A phenylalanine on a strand of the target, a YhcH/YjgK/YiaL family protein from Bacillota, marks the site where a 65-residue minibinder is modelled. All structures and binding effects here are computed predictions, not experimental findings.

Target: MIFDSIRNKENYREYETLYTVLCYLEGLHQGELPQPNTVIAENKIFCNPVSFTSKPEEACIYEAHKKYIDLHYIVSGKERIATADVRSLDETVPYDADKDIGFYKGRASGHSLLKPGDFMVCYPSDAHMVAMMEDKPEKIEKVVVKISVQ

Starting binder: QELISERTMRERLIEFVRRYSGLKNAGAFVYAVLGIDDDDDDREVSEEEFREEMEALEDYLRARQ

This is the structural model for those sequences.
């Protein structure tokens, strides 16, 4: 798992795939969201805009993916994301290969508060509980980038 | 004011999740997120409560990719 701000993107120059994504996200105007299913790199990297109202932790569950690395980038609002090694959690919804998603419950290894300009990279081993509020429900706008593991 | 059973609400929420997300295991997802036990299926549920639950699930599904 990587948690950082886009203002630190120069620390990732030698991580070519991540650096490509961060340069794309930096190129967005303030408050701008990409169009649905935007291709950043053919057959490797795409992204979607996501908008929702944040929820209490009790209303959220962990998810993990096997085919893609997630990058969560906050445009507006603040989102709490909890993370844990997927092997430390209990599977509650079987993995769906067509949707590339499984769901889990258990204890977090850590929580991060993502603010506008912050990003989190979740590898297949990083189960993540998303959509959590800081203090009260808040409208969140973010970009979710999918990076193929192949 | 129309009322439905909790069982009926749960069945409709599962069908909504299945159609909206395409998840094979939509029932397991609804139970995991809502923590609903199906032992109290006869409880009456108002149209307002059903709408609130559906909106919360839809909003949570939008958070997901």
């Amino acid at each position: 798992m990587i948690f950082d701000s886009i203002r630190n993107k120069e620390n990732y120059r030698e991580y070519e795939t991540l650096y490509t994504v961060l340069c794309y996200l930096e190129g967005l105007h303030q408050g701008e969201l990409p169009q649905p299913n935007t291709v950043i790199a053919e057959n490797k990297i795409f992204c979607n805009p996501v908008s929702f109202t944040s929820k209490p932790e009790e209303a959220c569950i962990y998810e993990a993916h096997k085919k893609y690395i997630d990058l969560h980038y906050i445009v507006s609002g603040k989102e709490r994301i909890a993370t844990a090694d997927v092997r430390s959690l209990d599977e509650t919804v079987p993995y769906d290969a067509d949707k590339d998603i499984g769901f889990y419950k258990g204890r977090a290894s850590g929580h991060s508060l993502l603010k506008p300009g912050d990003f989190m990279v979740c590898y297949p081993s990083d189960a993540h509980m998303v959509a959590m509020m800081e203090d009260k429900p808040e409208k969140i706008e973010k970009v979710v980038v999918k990076i193929s593991v192949q | 004011q129309e009322l439905i059973s909790e069982r009926t609400m749960r069945e409709r929420l599962i069908e909504f999740v299945r159609r909206y997300s395409g998840l094979k295991n939509a029932g397991a997802f609804v139970y995991a997120v809502l923590g609903i036990d199906d032992d109290d299926d006869d409880r009456e549920v108002s149209e307002e409560e059903f709408r609130e639950e559906m909106e919360a699930l839809e909003d949570y599904l939008r958070a997901r990719q």

That phenylalanine is target F103. Each round makes substitutions in the incumbent, the best binder so far.

## Round 1

Problem: In binder helix 3, Y60 packs against target K55, C60 and A131 and hydrogen-bonds to the I61 backbone, while R62 bonds to the target S51 backbone. What does Y60V/R62Y do?

Solution: Predicted affinity is about unchanged, and the incumbent stays. V60 touches only target I61, and Y62 grazes V50 and F52. The lost contacts do not explain the tie.

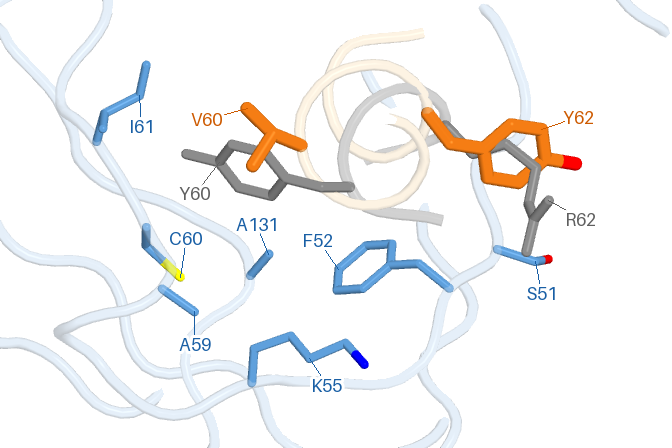
Y60V/R62Y near target S51, K55 and I61, with old side chains gray, new ones orange and target residues blue. Throughout, dashed lines are the polar contacts of just the one model drawn; some don't hold up in repeat predictions, and the text doesn't count them.

## Round 2

Problem: In the binder's tail, R64 packs on target F103 and salt-bridges E63. Q65 meets target N48, V50 and V144, and its backbone bonds to K146. How does R64K/Q65E fare?

Solution: Predicted affinity falls sharply, and no reliable pose emerges. Burying a new carboxylate near valines may be costly, but neither substitution is tested alone.

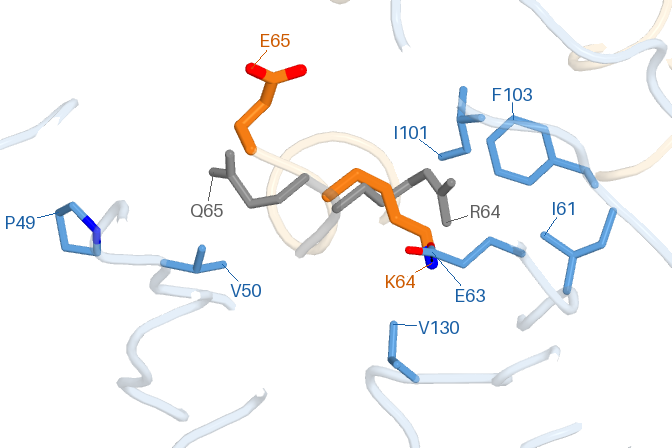
R64K/Q65E near target V50, E63 and F103.

## Round 3

Problem: Binder loop residue N25 rests on target P94, and R62 bonds to the target S51 backbone. What follows from N25H/R62N?

Solution: Predicted affinity rises greatly, making this the incumbent. H25 still rests on P94, while N62 only brushes target V50 and S51. These contacts do not account for the gain.

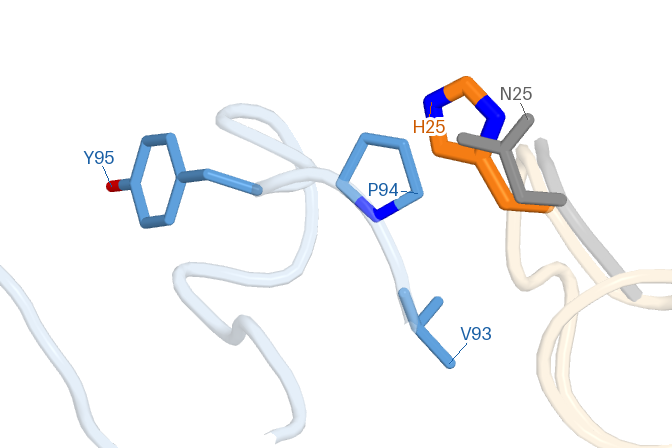
N25H beside target V93, P94 and Y95.

## Round 4

Problem: The backbone of S21, in binder helix 1, bonds to target K99, and N62 skims target V50 and S51. What about S21E/N62L?

Solution: The variant is far inferior by the score and has no dependable pose. A bulkier residue at 21 might disturb the backbone bond, though leucine could also be responsible.

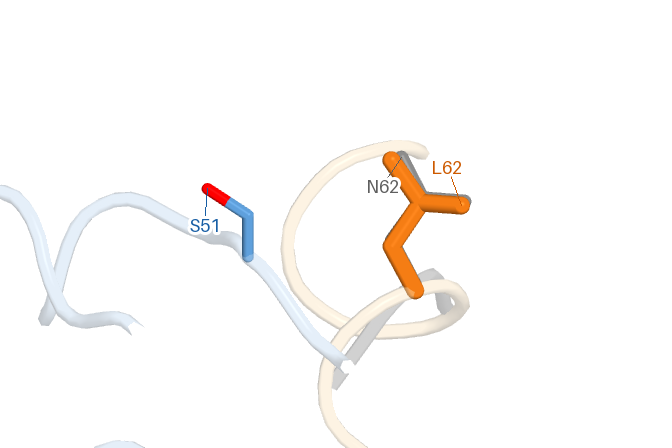
N62L beside target S51.

## Round 5

Problem: Binder R64 packs against target E63 and F103, forming a salt bridge with the glutamate. What happens with R64M?

Solution: Predicted affinity rises, and R64M joins the incumbent. M64 keeps both packing partners without the salt bridge. A flexible, nonpolar chain probably covers the aromatic ring without the cost of stripping water from a charge.

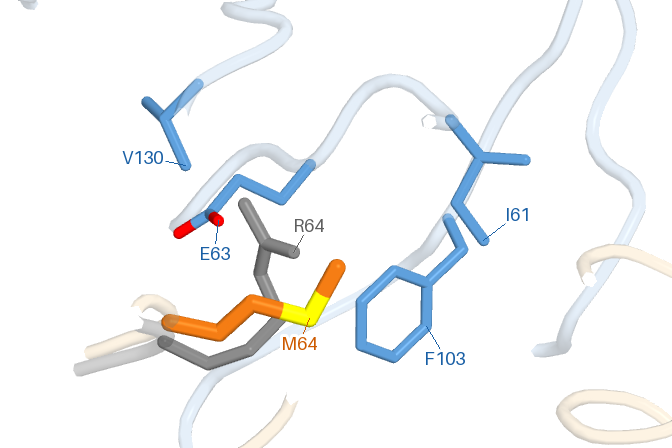
R64M among target I61, E63, F103 and V130.

## Round 6

Problem: Neither binder D39, in a loop, nor F50, in helix 3, steadily touches the target. Does D39E/F50Y matter?

Solution: The score holds level, so the incumbent remains. Both new residues stay off the interface, which likely explains the tie, although binder D59 loses its salt bridge to target K55.

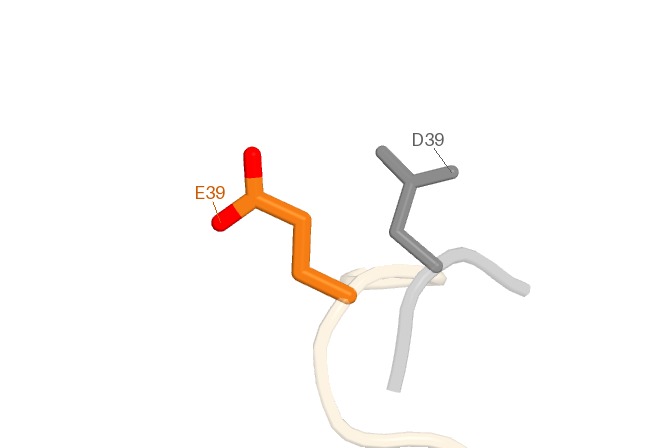
D39E, with the old binder overlaid on the new pose and no target residue close enough to draw.

## Round 7

Problem: V33, in binder helix 2, packs against target I61, while strand residue S46 makes no lasting target contact. How does V33L/S46L compare?

Solution: Predicted affinity drops steeply, leaving the pose uncertain. The longer leucine may crowd I61, or losing serine may upset the binder's own fold.

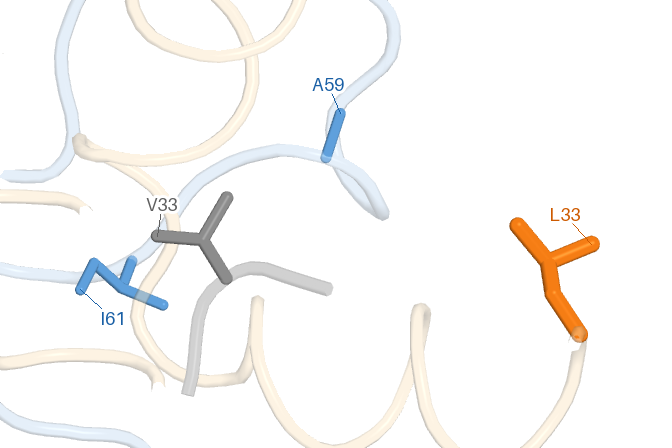
V33L near target A59 and I61, with the variant overlaid on the earlier pose.

## Round 8

Problem: F29, also in binder helix 2, lies against target I61 and F103. What is the effect of F29A?

Solution: By the score, it is far inferior. A29 loses both partners and merely grazes target V93. A methyl group evidently cannot fill the hydrophobic space that the ring occupies.

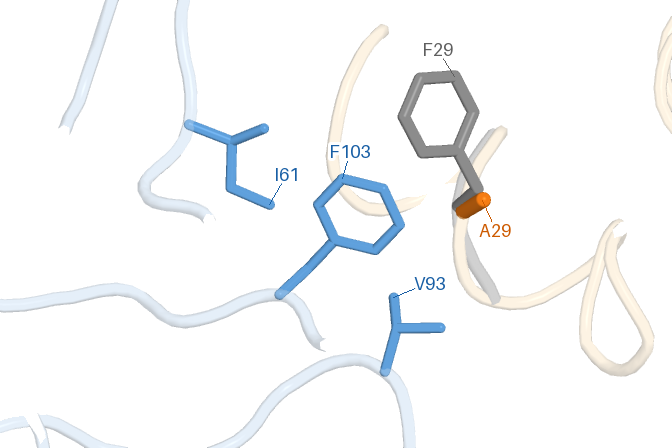
F29A among target I61, V93 and F103.

## Round 9

Problem: Binder F29 spans target I61 and F103, and N62 lightly touches target V50 and S51. What does F29M/N62S bring?

Solution: A large fall in predicted affinity results. M29 reaches only F103, and the penalty comes despite S62 bonding to the S51 backbone and binder A32 and M64 gaining contact with I61. Together with F29A, this suggests a need for the ring's breadth, though N62S may contribute.

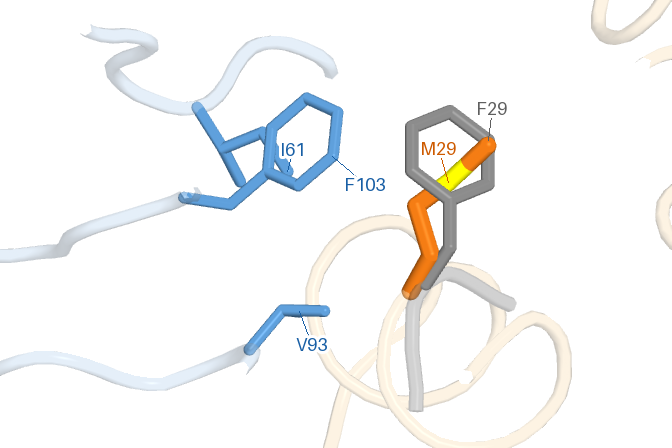
F29M among target I61, V93 and F103.

## Round 10

Problem: Binder H25 sits on target P94, and A56, in helix 3, just reaches target K55. Where does H25N/A56E rank?

Solution: It roughly ties the incumbent and is not kept. N25 retains P94, and E56 makes a backbone hydrogen bond with K55, while binder D59 loses its salt bridge there. Histidine may therefore matter little to round 3's gain, unless A56E masks its loss.

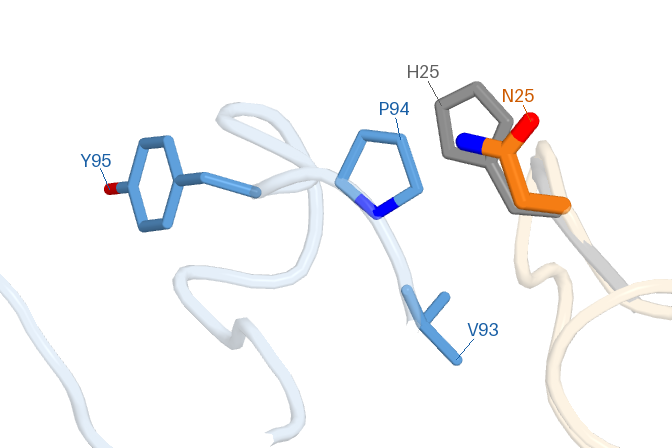
H25N beside target V93, P94 and Y95.

## Round 11

Problem: Binder loop residue K24 bonds through its backbone to target D96. What does K24R change?

Solution: Predicted affinity stays about the same, and lysine is retained. R24 keeps the bond and adds a salt bridge to target D98. Competition from water may leave such a pair worth little.

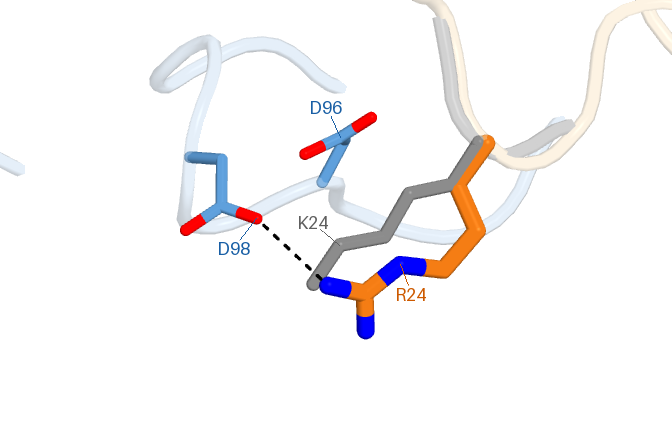
K24R near target D96 and D98.

## Round 12

Problem: Binder Y60 packs on target K55, C60 and A131 and bonds to the I61 backbone, while M64 lies on target E63 and F103. How does Y60W/M64F perform?

Solution: Predicted affinity falls. W60 keeps its packing but adds target A59 and bonds to that backbone instead, and F64 adds target I61 and V130. Binder F29 and V33 both lose I61, so the larger rings may displace helix 2.

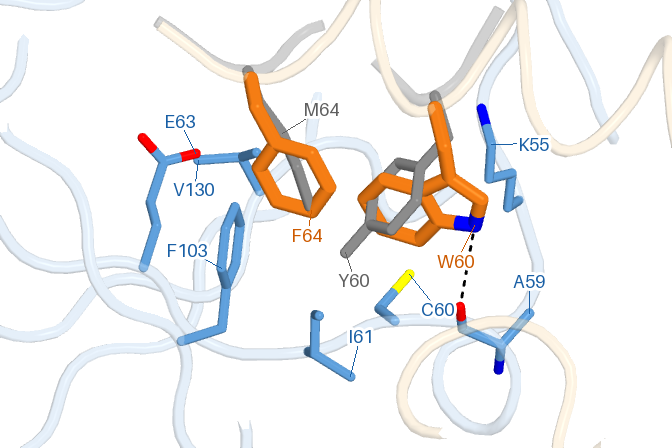
Y60W/M64F near target A59, I61, F103 and V130.

## Round 13

Problem: The backbones of binder K24 and A32, the latter in helix 2, bond to target D96 and K105 respectively. What comes of K24L/A32D?

Solution: This pair is far inferior by the score, with no trustworthy pose. Aspartate may bury a charge near target I61 and V93, while leucine removes a positive charge beside an acidic loop. Either could be at fault.

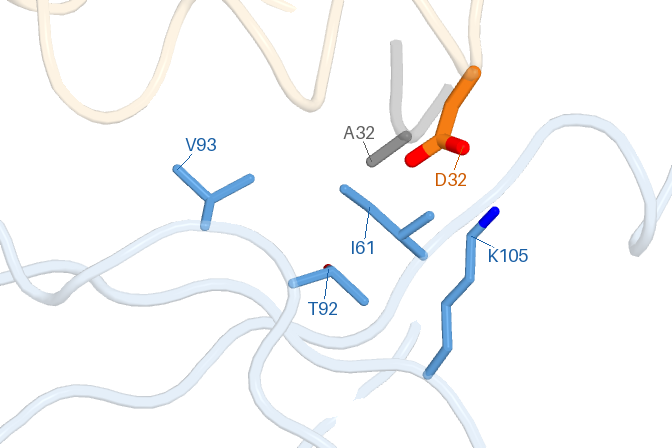
A32D near target I61, T92, V93 and K105, with the variant overlaid on the earlier pose.

## Round 14

Problem: In binder helix 2, A26 has no stable target contact, and the A32 backbone bonds to target K105. What does A26G/A32S do?

Solution: Predicted affinity hardly moves, so neither substitution is kept. G26 stays clear of the target, while S32 preserves the bond and adds another to target T92. A small polar group appears to fit here.

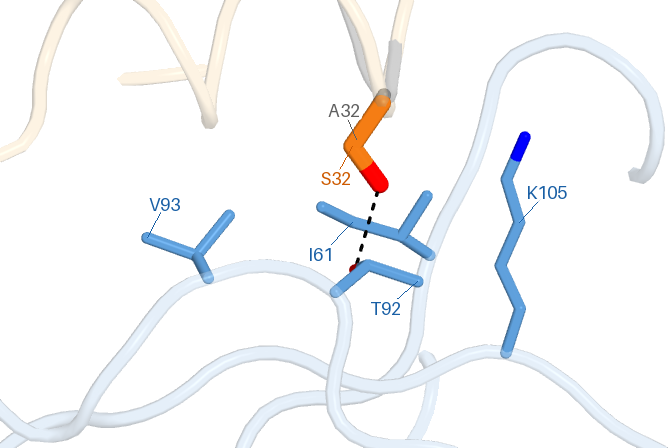
A32S near target T92 and K105.

## Round 15

Problem: A63, in binder helix 3, packs against target F52. How does A63M fare?

Solution: It is inferior by the score. M63 also reaches target K55 and A131, and binder Y60 gains packing on I61. However, binder L23 loses F103, and F29 and V33 lose I61. The longer chain probably levers the binder off its hydrophobic patch.

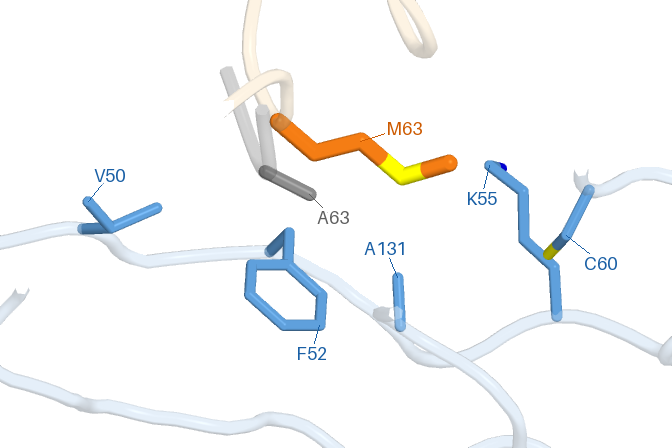
A63M among target F52, K55 and A131.

## Round 16

Problem: Binder A32 has its backbone bond to target K105. D59, in helix 3, packs on target F52, bonds to the T53 backbone and salt-bridges K55. What follows from A32S/D59H?

Solution: Predicted affinity falls. S32 again bonds to target T92, but H59 only packs on S54 and K55. Binder Y60 shifts its bond from the I61 backbone to A59 and leaves K55 and A131, while the tail gains contacts with target I101 and E63. Since round 14 tolerates A32S, D59H is the likelier cause.

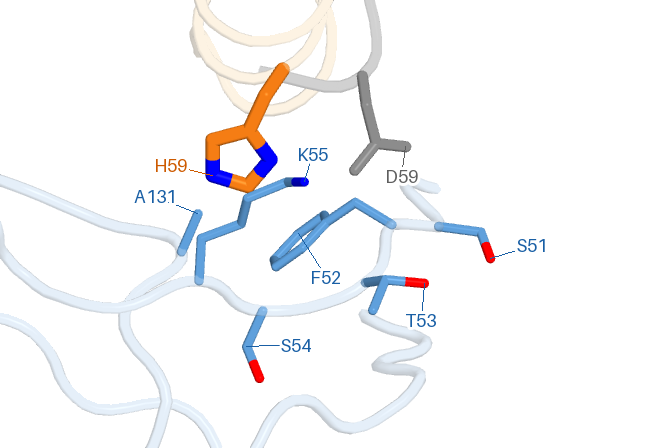
D59H near target F52, T53, S54 and K55.

## What the target wants

The best design carries N25H/R62N/R64M. It is far superior to the start by the score, and its interface is predicted with confidence.

Final binder: QELISERTMRERLIEFVRRYSGLKHAGAFVYAVLGIDDDDDDREVSEEEFREEMEALEDYLNAMQ

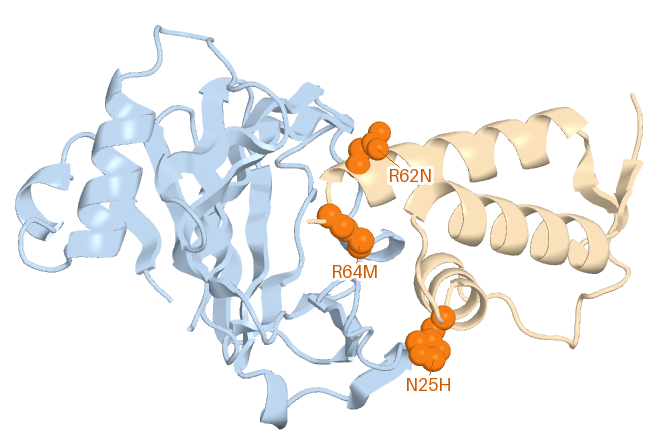
The final complex, with the target pale blue, the binder pale orange and substituted side chains as orange spheres.

The predictions favor nonpolar cover for target I61 and F103: phenylalanine at binder position 29, supported by L23 and V33, and methionine over arginine at 64. They favor small residues at binder 32 and 63, and an aspartate at 59 facing target T53 and K55. Binder H25 and N62 arrive together, so neither has separate credit. Y60 packs broadly, although valine ties when paired with R62Y, and Q65 holds the tail against target V50, V144 and K146.

The predictions disfavor shrinking binder F29 or adding bulk that pulls helix 2 off target I61. Acids at binder 32 or 65 are suspect, though tested only in pairs. Extra polar contacts from binder 24, 32 or 56 bring no clear predicted benefit.